# Nanobody mutations against a PknH-like extracellular domain

The target was a PknH-like extracellular domain-containing protein from Streptosporangiaceae.

Target sequence: MGILLKKLSGGGTTGTGRTAARLAGVAVAGTLVAGTLAGGAAHAGTGQAGQTGQTGQGVSGAAGKLPRDFLLYEAQARKPVKYPEEEEWTISNRRTENFTLNPCGLRSSVGSGRVSARTITYSAPEFHKSEQLVVFRSAGAAHKAFAGLLAQVAKCDRIDTLPVFKVKAHALDAGDEAARVSAQAYGPDGAPAIGGQRTVVVRKGRALAIYVRAGEYSKVRTSDFRVQAKDARKMAAKVCTLRGVC

Starting nanobody, numbered sequentially along the chain: QVQLVESGGGLVQAGGSLRLSCAVSGRTLNIFIMGWFRQAPGKEREFVATIFWGSGSTLYADSVKGRFTISRDTAKNMVFLQMNSLKIEDTALYYCAVLLLGFSAGSSRYDIFNYWGQGTQVTVSS

A model of the two together, with the target as the first chain:
Amino acid sequence: MGILLKKLSGGGTTGTGRTAARLAGVAVAGTLVAGTLAGGAAHAGTGQAGQTGQTGQGVSGAAGKLPRDFLLYEAQARKPVKYPEEEEWTISNRRTENFTLNPCGLRSSVGSGRVSARTITYSAPEFHKSEQLVVFRSAGAAHKAFAGLLAQVAKCDRIDTLPVFKVKAHALDAGDEAARVSAQAYGPDGAPAIGGQRTVVVRKGRALAIYVRAGEYSKVRTSDFRVQAKDARKMAAKVCTLRGVC
Amino acid sequence: QVQLVESGGGLVQAGGSLRLSCAVSGRTLNIFIMGWFRQAPGKEREFVATIFWGSGSTLYADSVKGRFTISRDTAKNMVFLQMNSLKIEDTALYYCAVLLLGFSAGSSRYDIFNYWGQGTQVTVSS
């Protein structure tokens, strides 16, 4: 993909001087959750406090611990990087990790029906990607999360800074429901600036997966989502190997 | 975590020049945009200049175009603001700020910037 770099002239930024500024960071602070256990098949055995007594409560516990290496990026993320001063992988098992698609900057999504989560992030100069998998107690809870993310995109679809950021969603045919979401910088003349994010979110059964790529994007193109859509379809199929998720 | 430290502020006469520096440290692998902002007492913070970290492309507020130049040194993780032809109305506390890739936008215009410095004072006298 070619980078369409348009040199911005000083005269074209009129109106940005009227923008009110607030000192507030969009800080996504993950709460450390003890027990970074990978989800897996869980038996509703005696360890589930005898009052639930029901074996086969696997819906609530079947994906409570994601297996090690379950995520698509995980094996690579666990290897030492070749250039540690230029690239980094992180892995988080915090059930309360904020969604990596978060156009309204919300922190209040913690504990909303999630039973397990894993988030893998790769960072390098001018490039960032992530894979996030969240398993919910029910397909209804997962659907509410998916619909809530799309509602956020509709509500928080424009950030009037310099540059202006625009956020848009389009439906995607994957899993049970999916969407492509672009965030893109625009210059003062309305032409695409350099920089943005291309996200695919997919729900399959009780699972929600989010694939992000961010970097030197310019004009929004459907091809910007090809890798994320491929990964999302792979994970939508793979989550059905977790007992009770599909 | 990213830490930002501004320096180079001071007292200068109108028409003079000053160069601000911002040193960036911590987890800096995914810097997307660096910017300078300013705030005069009793006024809202305003945008001065930004630079896209990778491409080096720059954007300026109309009030400073032609007088101020933002630049960066990616090897040293530094950003600079050269301020020429200073005017009394340029008097303000100047802040450096960073926006990281992996954009998780906030709800308001400037709260998308993840980290901010404490600021350096620029005072322009007649």

All structures and effects described here were predicted, and none was measured.

## CDR contacts around target F165 and E86–E88

The first design carried I112P in CDR3, and its predicted affinity was down from the starting nanobody. I112 had packed against target V26, I159, T161 and F165, whereas proline reached only T161. The pose shifted, and binder S104 lost a hydrogen bond to target N102. Proline was probably too short or too rigid for this largely hydrophobic patch.

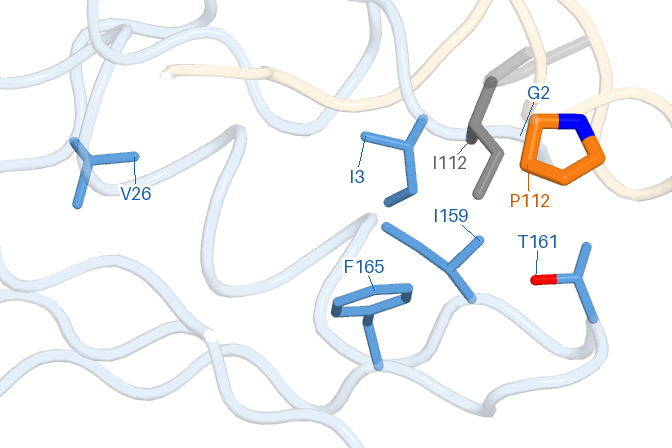
I112P near target I159, T161 and F165, with the old side chain in gray, the new one in orange and target residues in blue. Dashes in these pictures mark polar contacts in a single prediction; the discussion ignores those that don't recur across predictions.

The design combining S57T in CDR2 with F103T in CDR3 looked like a large step backward in the prediction. S57 had made no stable contact, while F103 had rested against target F165. The mutant could not be placed reliably on the target. Loss of the aromatic ring was a plausible cause, but neither mutation was tested alone.

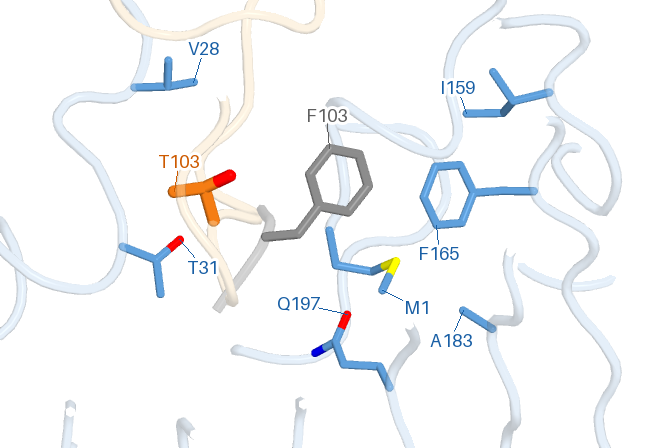
F103T with target I159, F165, A183 and Q197.

Following L29K in CDR1, the nanobody was predicted to bind more weakly. Leucine had packed along target E86, E87 and E88. Lysine retained these contacts, reached target E85 and hydrogen-bonded to the backbone of target P84, but formed no salt bridge despite its acidic neighbors. The accompanying shift again cost binder S104 its bond to target N102, which may have outweighed the gains.

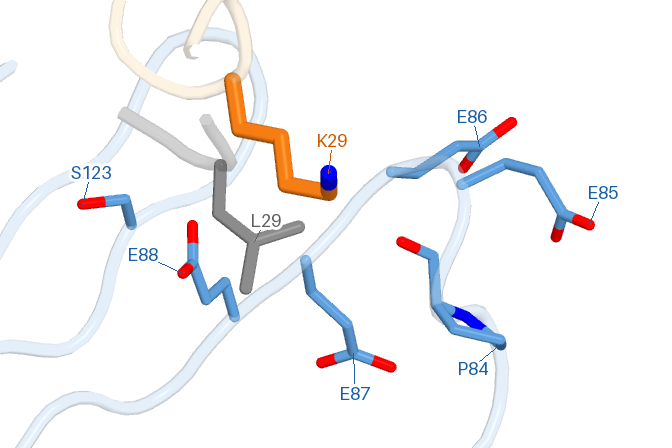
L29K beside target P84 and E85–E88.

For L99V in CDR3, computed affinity fell. Leucine had touched target F165, and valine, one carbon shorter, apparently could not reach it. The altered pose also separated binder I112 from target I159 and broke the same S104 hydrogen bond.

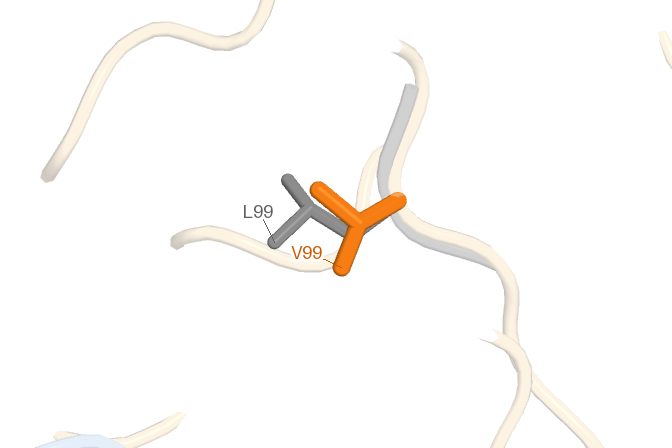
L99V, with the old binder overlaid on the new pose and no target residue close enough to draw.

The CDR3 mutant N114D looked like a setback in the model. Neither residue contacted the target consistently, so direct contacts did not explain the result. The added negative charge may have acted indirectly, since the pose moved and the S104 bond was lost once more.

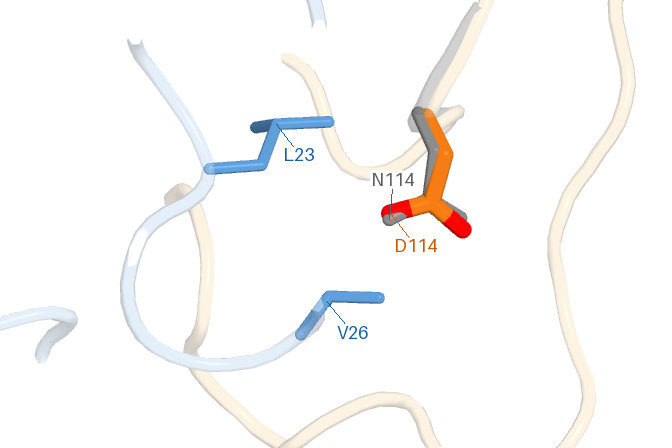
N114D with target L23 and V26, the old binder overlaid on the new pose.

With F32N in CDR1 and A105E in CDR3, binding was predicted to be much weaker. F32 had packed on target F165 and G195. A105 had lain against target P103 and I159 and shared a backbone hydrogen bond with target G105. No dependable pose emerged. Both mutations put polar groups at nonpolar contacts, and either could have been responsible. The starting nanobody remained the working design.

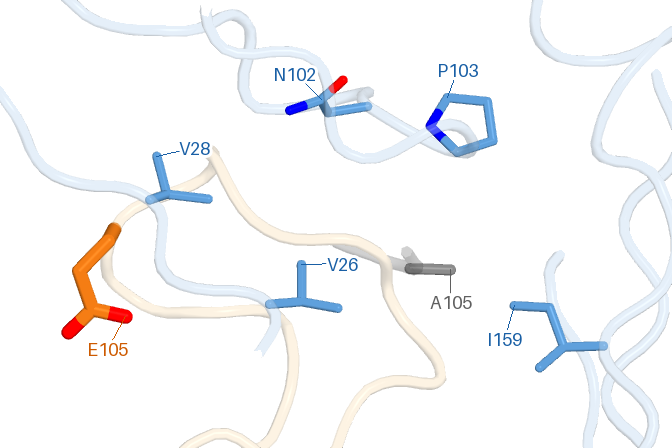
A105E overlaid on the earlier pose, near target N102, P103 and I159.

## CDR2 and CDR3 around target E126 and Q197

The next design combined L59F in CDR2 with L101F, S104Q and N114M in CDR3. Predicted affinity rose, and it became the working design. Position 59 moved from target L162 and P163 to G187 and P188. F101 kept leucine's contacts with target E126, A214 and G215, but not those with F127 and H128. Q104, longer than serine, still hydrogen-bonded to target N102 and also packed against it, while its bond to the target backbone moved from N102 to F99. Position 114 remained out of contact.

In the new pose, binder G102 and F103 engaged target Q197 and binder F52 reached target A193, although binder I112 left target T161. This design alone could not apportion the gain among its mutations.

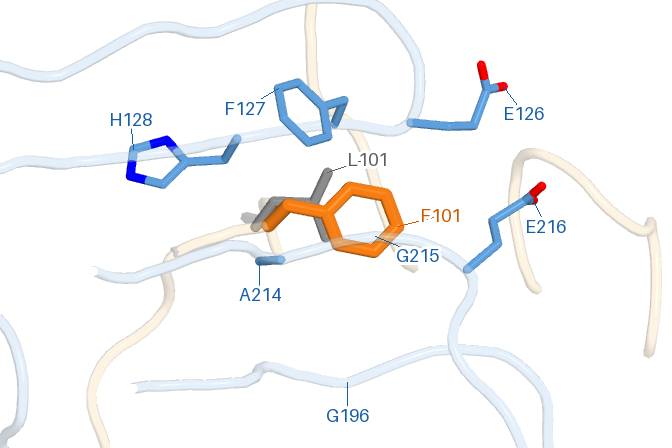
L101F among target E126, F127, H128, A214 and G215.

The reversion F101L looked like a step backward from the new working design in predicted binding. Leucine regained target F127 and H128 but lost G215. Elsewhere, binder F52 came away from target A193 and binder L99 from target F165. This comparison isolated a benefit of F101, whose ring may have seated the nanobody so that other contacts could form.

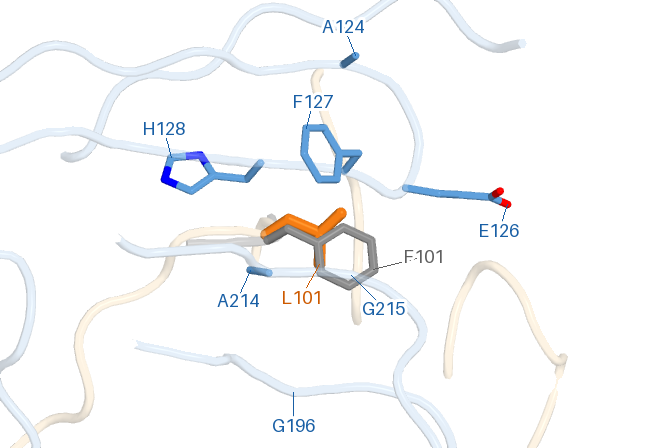
F101L near target E126, F127, H128, A214 and G215.

After S107A in CDR3, the nanobody was expected to bind about as strongly as before. Serine had no persistent partner, and alanine only grazed target A27, P103 and I159 in a shifted pose. The hydroxyl appeared dispensable, but the mutation was not kept.

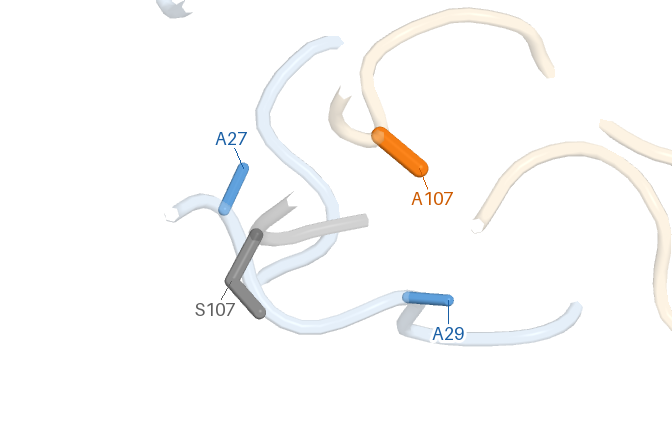
S107A with target A27 and A29, the old binder overlaid on the new pose.

For G54F in CDR2 together with R109F in CDR3, modelled affinity dropped sharply. G54 had lain at the fringe of target E126 and E216, and R109 had packed on target D160. The mutant's placement was too uncertain to assign contacts. A bulky ring replacing glycine, or the loss of a positive charge beside aspartate, could have contributed.

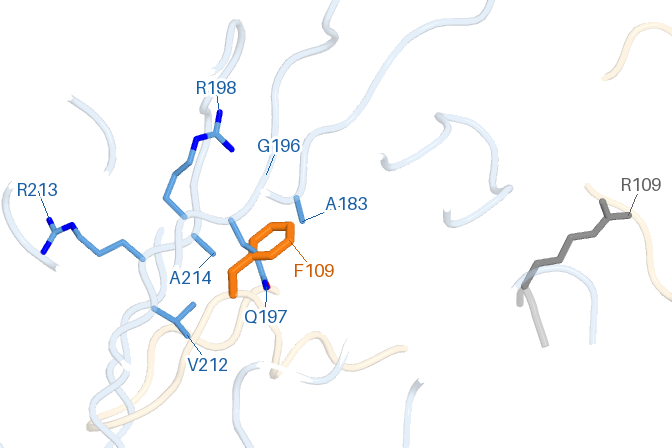
R109F overlaid on the earlier pose, with target A183, Q197, R198 and R213.

## The binder surface facing target I159–F165

I112P, now made in the working design, again looked unfavorable in the prediction. Isoleucine's packing on target I159 and F165 gave way to a contact with T161. Binder S55 gained a backbone hydrogen bond to target E216, and binder F59 reached target L162 and A193. However, binder F52, L99 and F103 lost interactions with target A193, F165 and Q197, respectively. Proline thus seemed a poor substitute in both backgrounds.

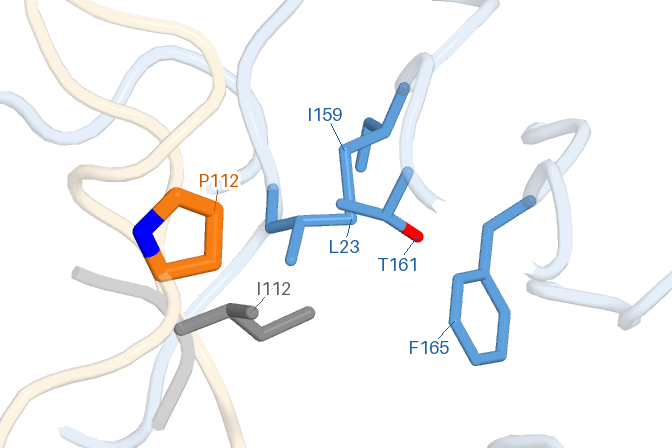
I112P with target L23, I159, T161 and F165.

Following N30S, F52A, F101L and S107E, spread across all three CDRs, predicted binding was far weaker. N30 had touched target S123, F52 had covered target P163, A193 and I194, and F101 had met target E126, A214 and G215. S107 had been free. No reliable complex was obtained. F101L had already been unfavorable alone, and removing the F52 ring may have compounded the loss.

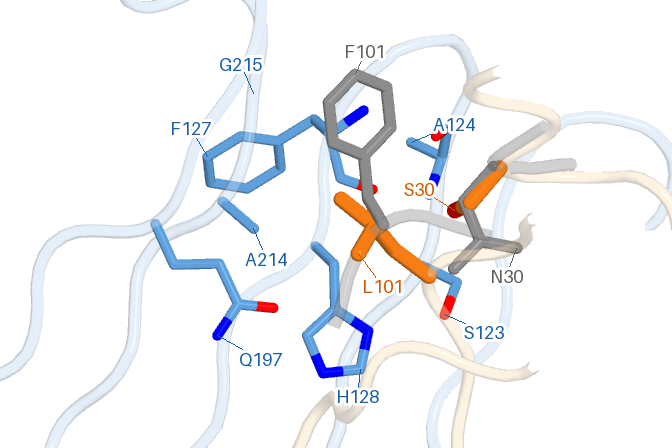
F101L and N30S overlaid on the earlier pose, near target S123, F127, H128 and A214.

With A105G in CDR3, computed affinity went up, and the mutation entered the working design. Alanine's packing on target P103 and I159 disappeared, and the backbone hydrogen bond switched from target G105 to target N102. Glycine's flexibility may have let the two backbones pair more comfortably, offsetting the lost methyl group.

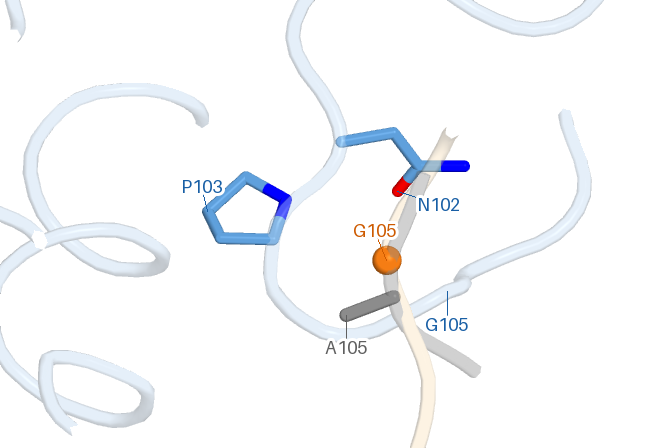
A105G beside target N102, P103 and G105, the old binder overlaid on the new pose.

The double reversion F59L and M114N looked like an improvement in the model and was retained. F59 had by then been packing on target L162, G187 and P188, and leucine exchanged G187 for P163. M114 had only brushed target A34, while asparagine made no lasting contact. Leucine may have fitted the nonpolar loop better, although the two effects were not separated.

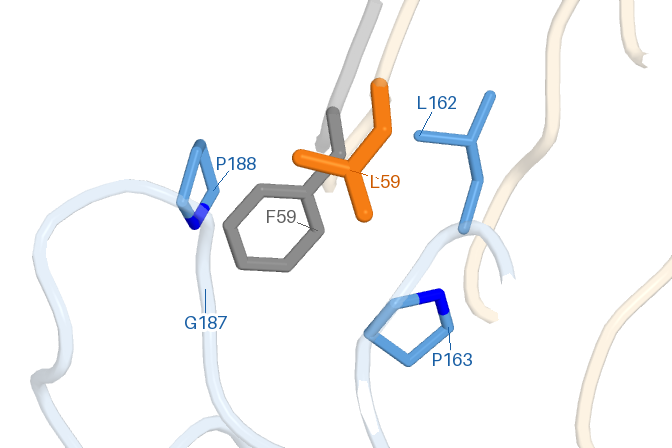
F59L with target L162, P163, G187 and P188.

## The interface periphery

Following Y110F in CDR3, the nanobody was predicted to bind more strongly, and this became the working design. Neither ring held a contact with the target. The pose shifted, but the contacts did not reveal why removing the hydroxyl helped.

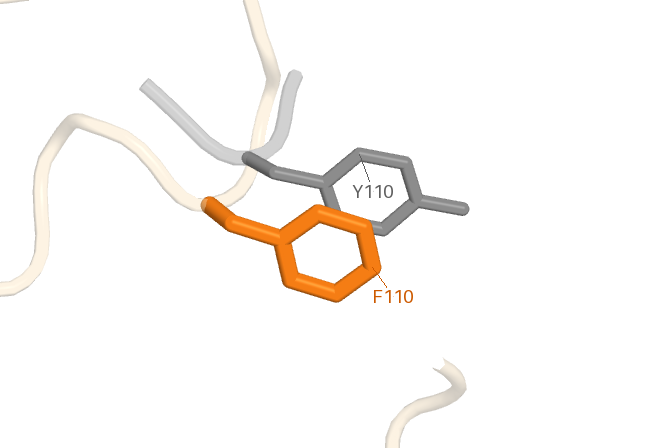
Y110F, with no target residue close enough to draw.

For the design carrying L29F in CDR1, G54Y and S55R in CDR2, and G105V in CDR3, predicted affinity declined. F29 added target P125 to leucine's contacts with E86–E88, S123 and A124. Positions 54 and 55 had scarcely met the target, but Y54 packed on target P125 and E126, and R55 packed on target I194 and formed a salt bridge with target E216. V105 touched target I159 but lacked glycine's backbone bond to target N102.

Binder F32 also reached target I194, and the backbone bond to target Q197 from binder G102 was replaced by one from F101. Binder F52 lost target A193, and binder I112 lost target I159. The new contacts apparently did not compensate for these losses, though no single mutation could be blamed.

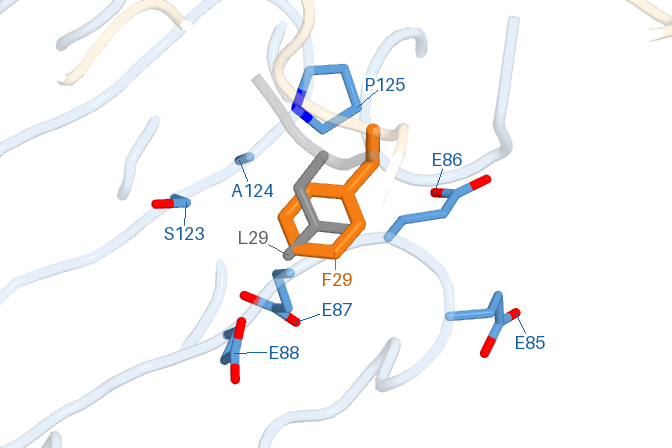
L29F beside target E85–E88, S123, A124 and P125.

## What the predictions favored

The best design was the one obtained with Y110F. It differed from the start by L101F, S104Q, A105G and Y110F, and was predicted to bind far better, with a confidently modelled interface.

Best design: QVQLVESGGGLVQAGGSLRLSCAVSGRTLNIFIMGWFRQAPGKEREFVATIFWGSGSTLYADSVKGRFTISRDTAKNMVFLQMNSLKIEDTALYYCAVLLFGFQGGSSRFDIFNYWGQGTQVTVSS

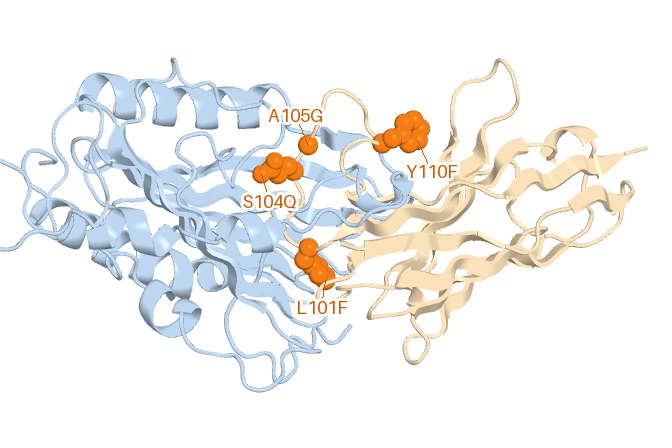
The whole complex, with the target in pale blue, the binder in pale orange and side chains differing from the start as orange spheres.

The predictions favored a hydrophobic cluster of binder F32, L99, F103 and I112 around target F165. Binder I33, F47, T50, F52 and L59 covered the neighboring T161–P163 loop of the target. Single mutations supported leucine over valine at 99, isoleucine over proline at 112, and phenylalanine over leucine at 101, facing target A214 and G215.

The favored polar contacts ran from the backbone of binder G102 and F103 to target Q197, and from binder Q104 and G105 to target N102. Glycine was preferred to alanine at 105, whereas Q104 was never tested alone. Along target E86–E88, binder R27 supplied a salt bridge, and leucine was preferred to lysine at 29.

The predictions argued against aspartate at binder position 114 and against combinations that removed the aromatic rings at 32, 52 or 103. They also disfavored adding peripheral contacts at the expense of the central packing and backbone hydrogen bonds.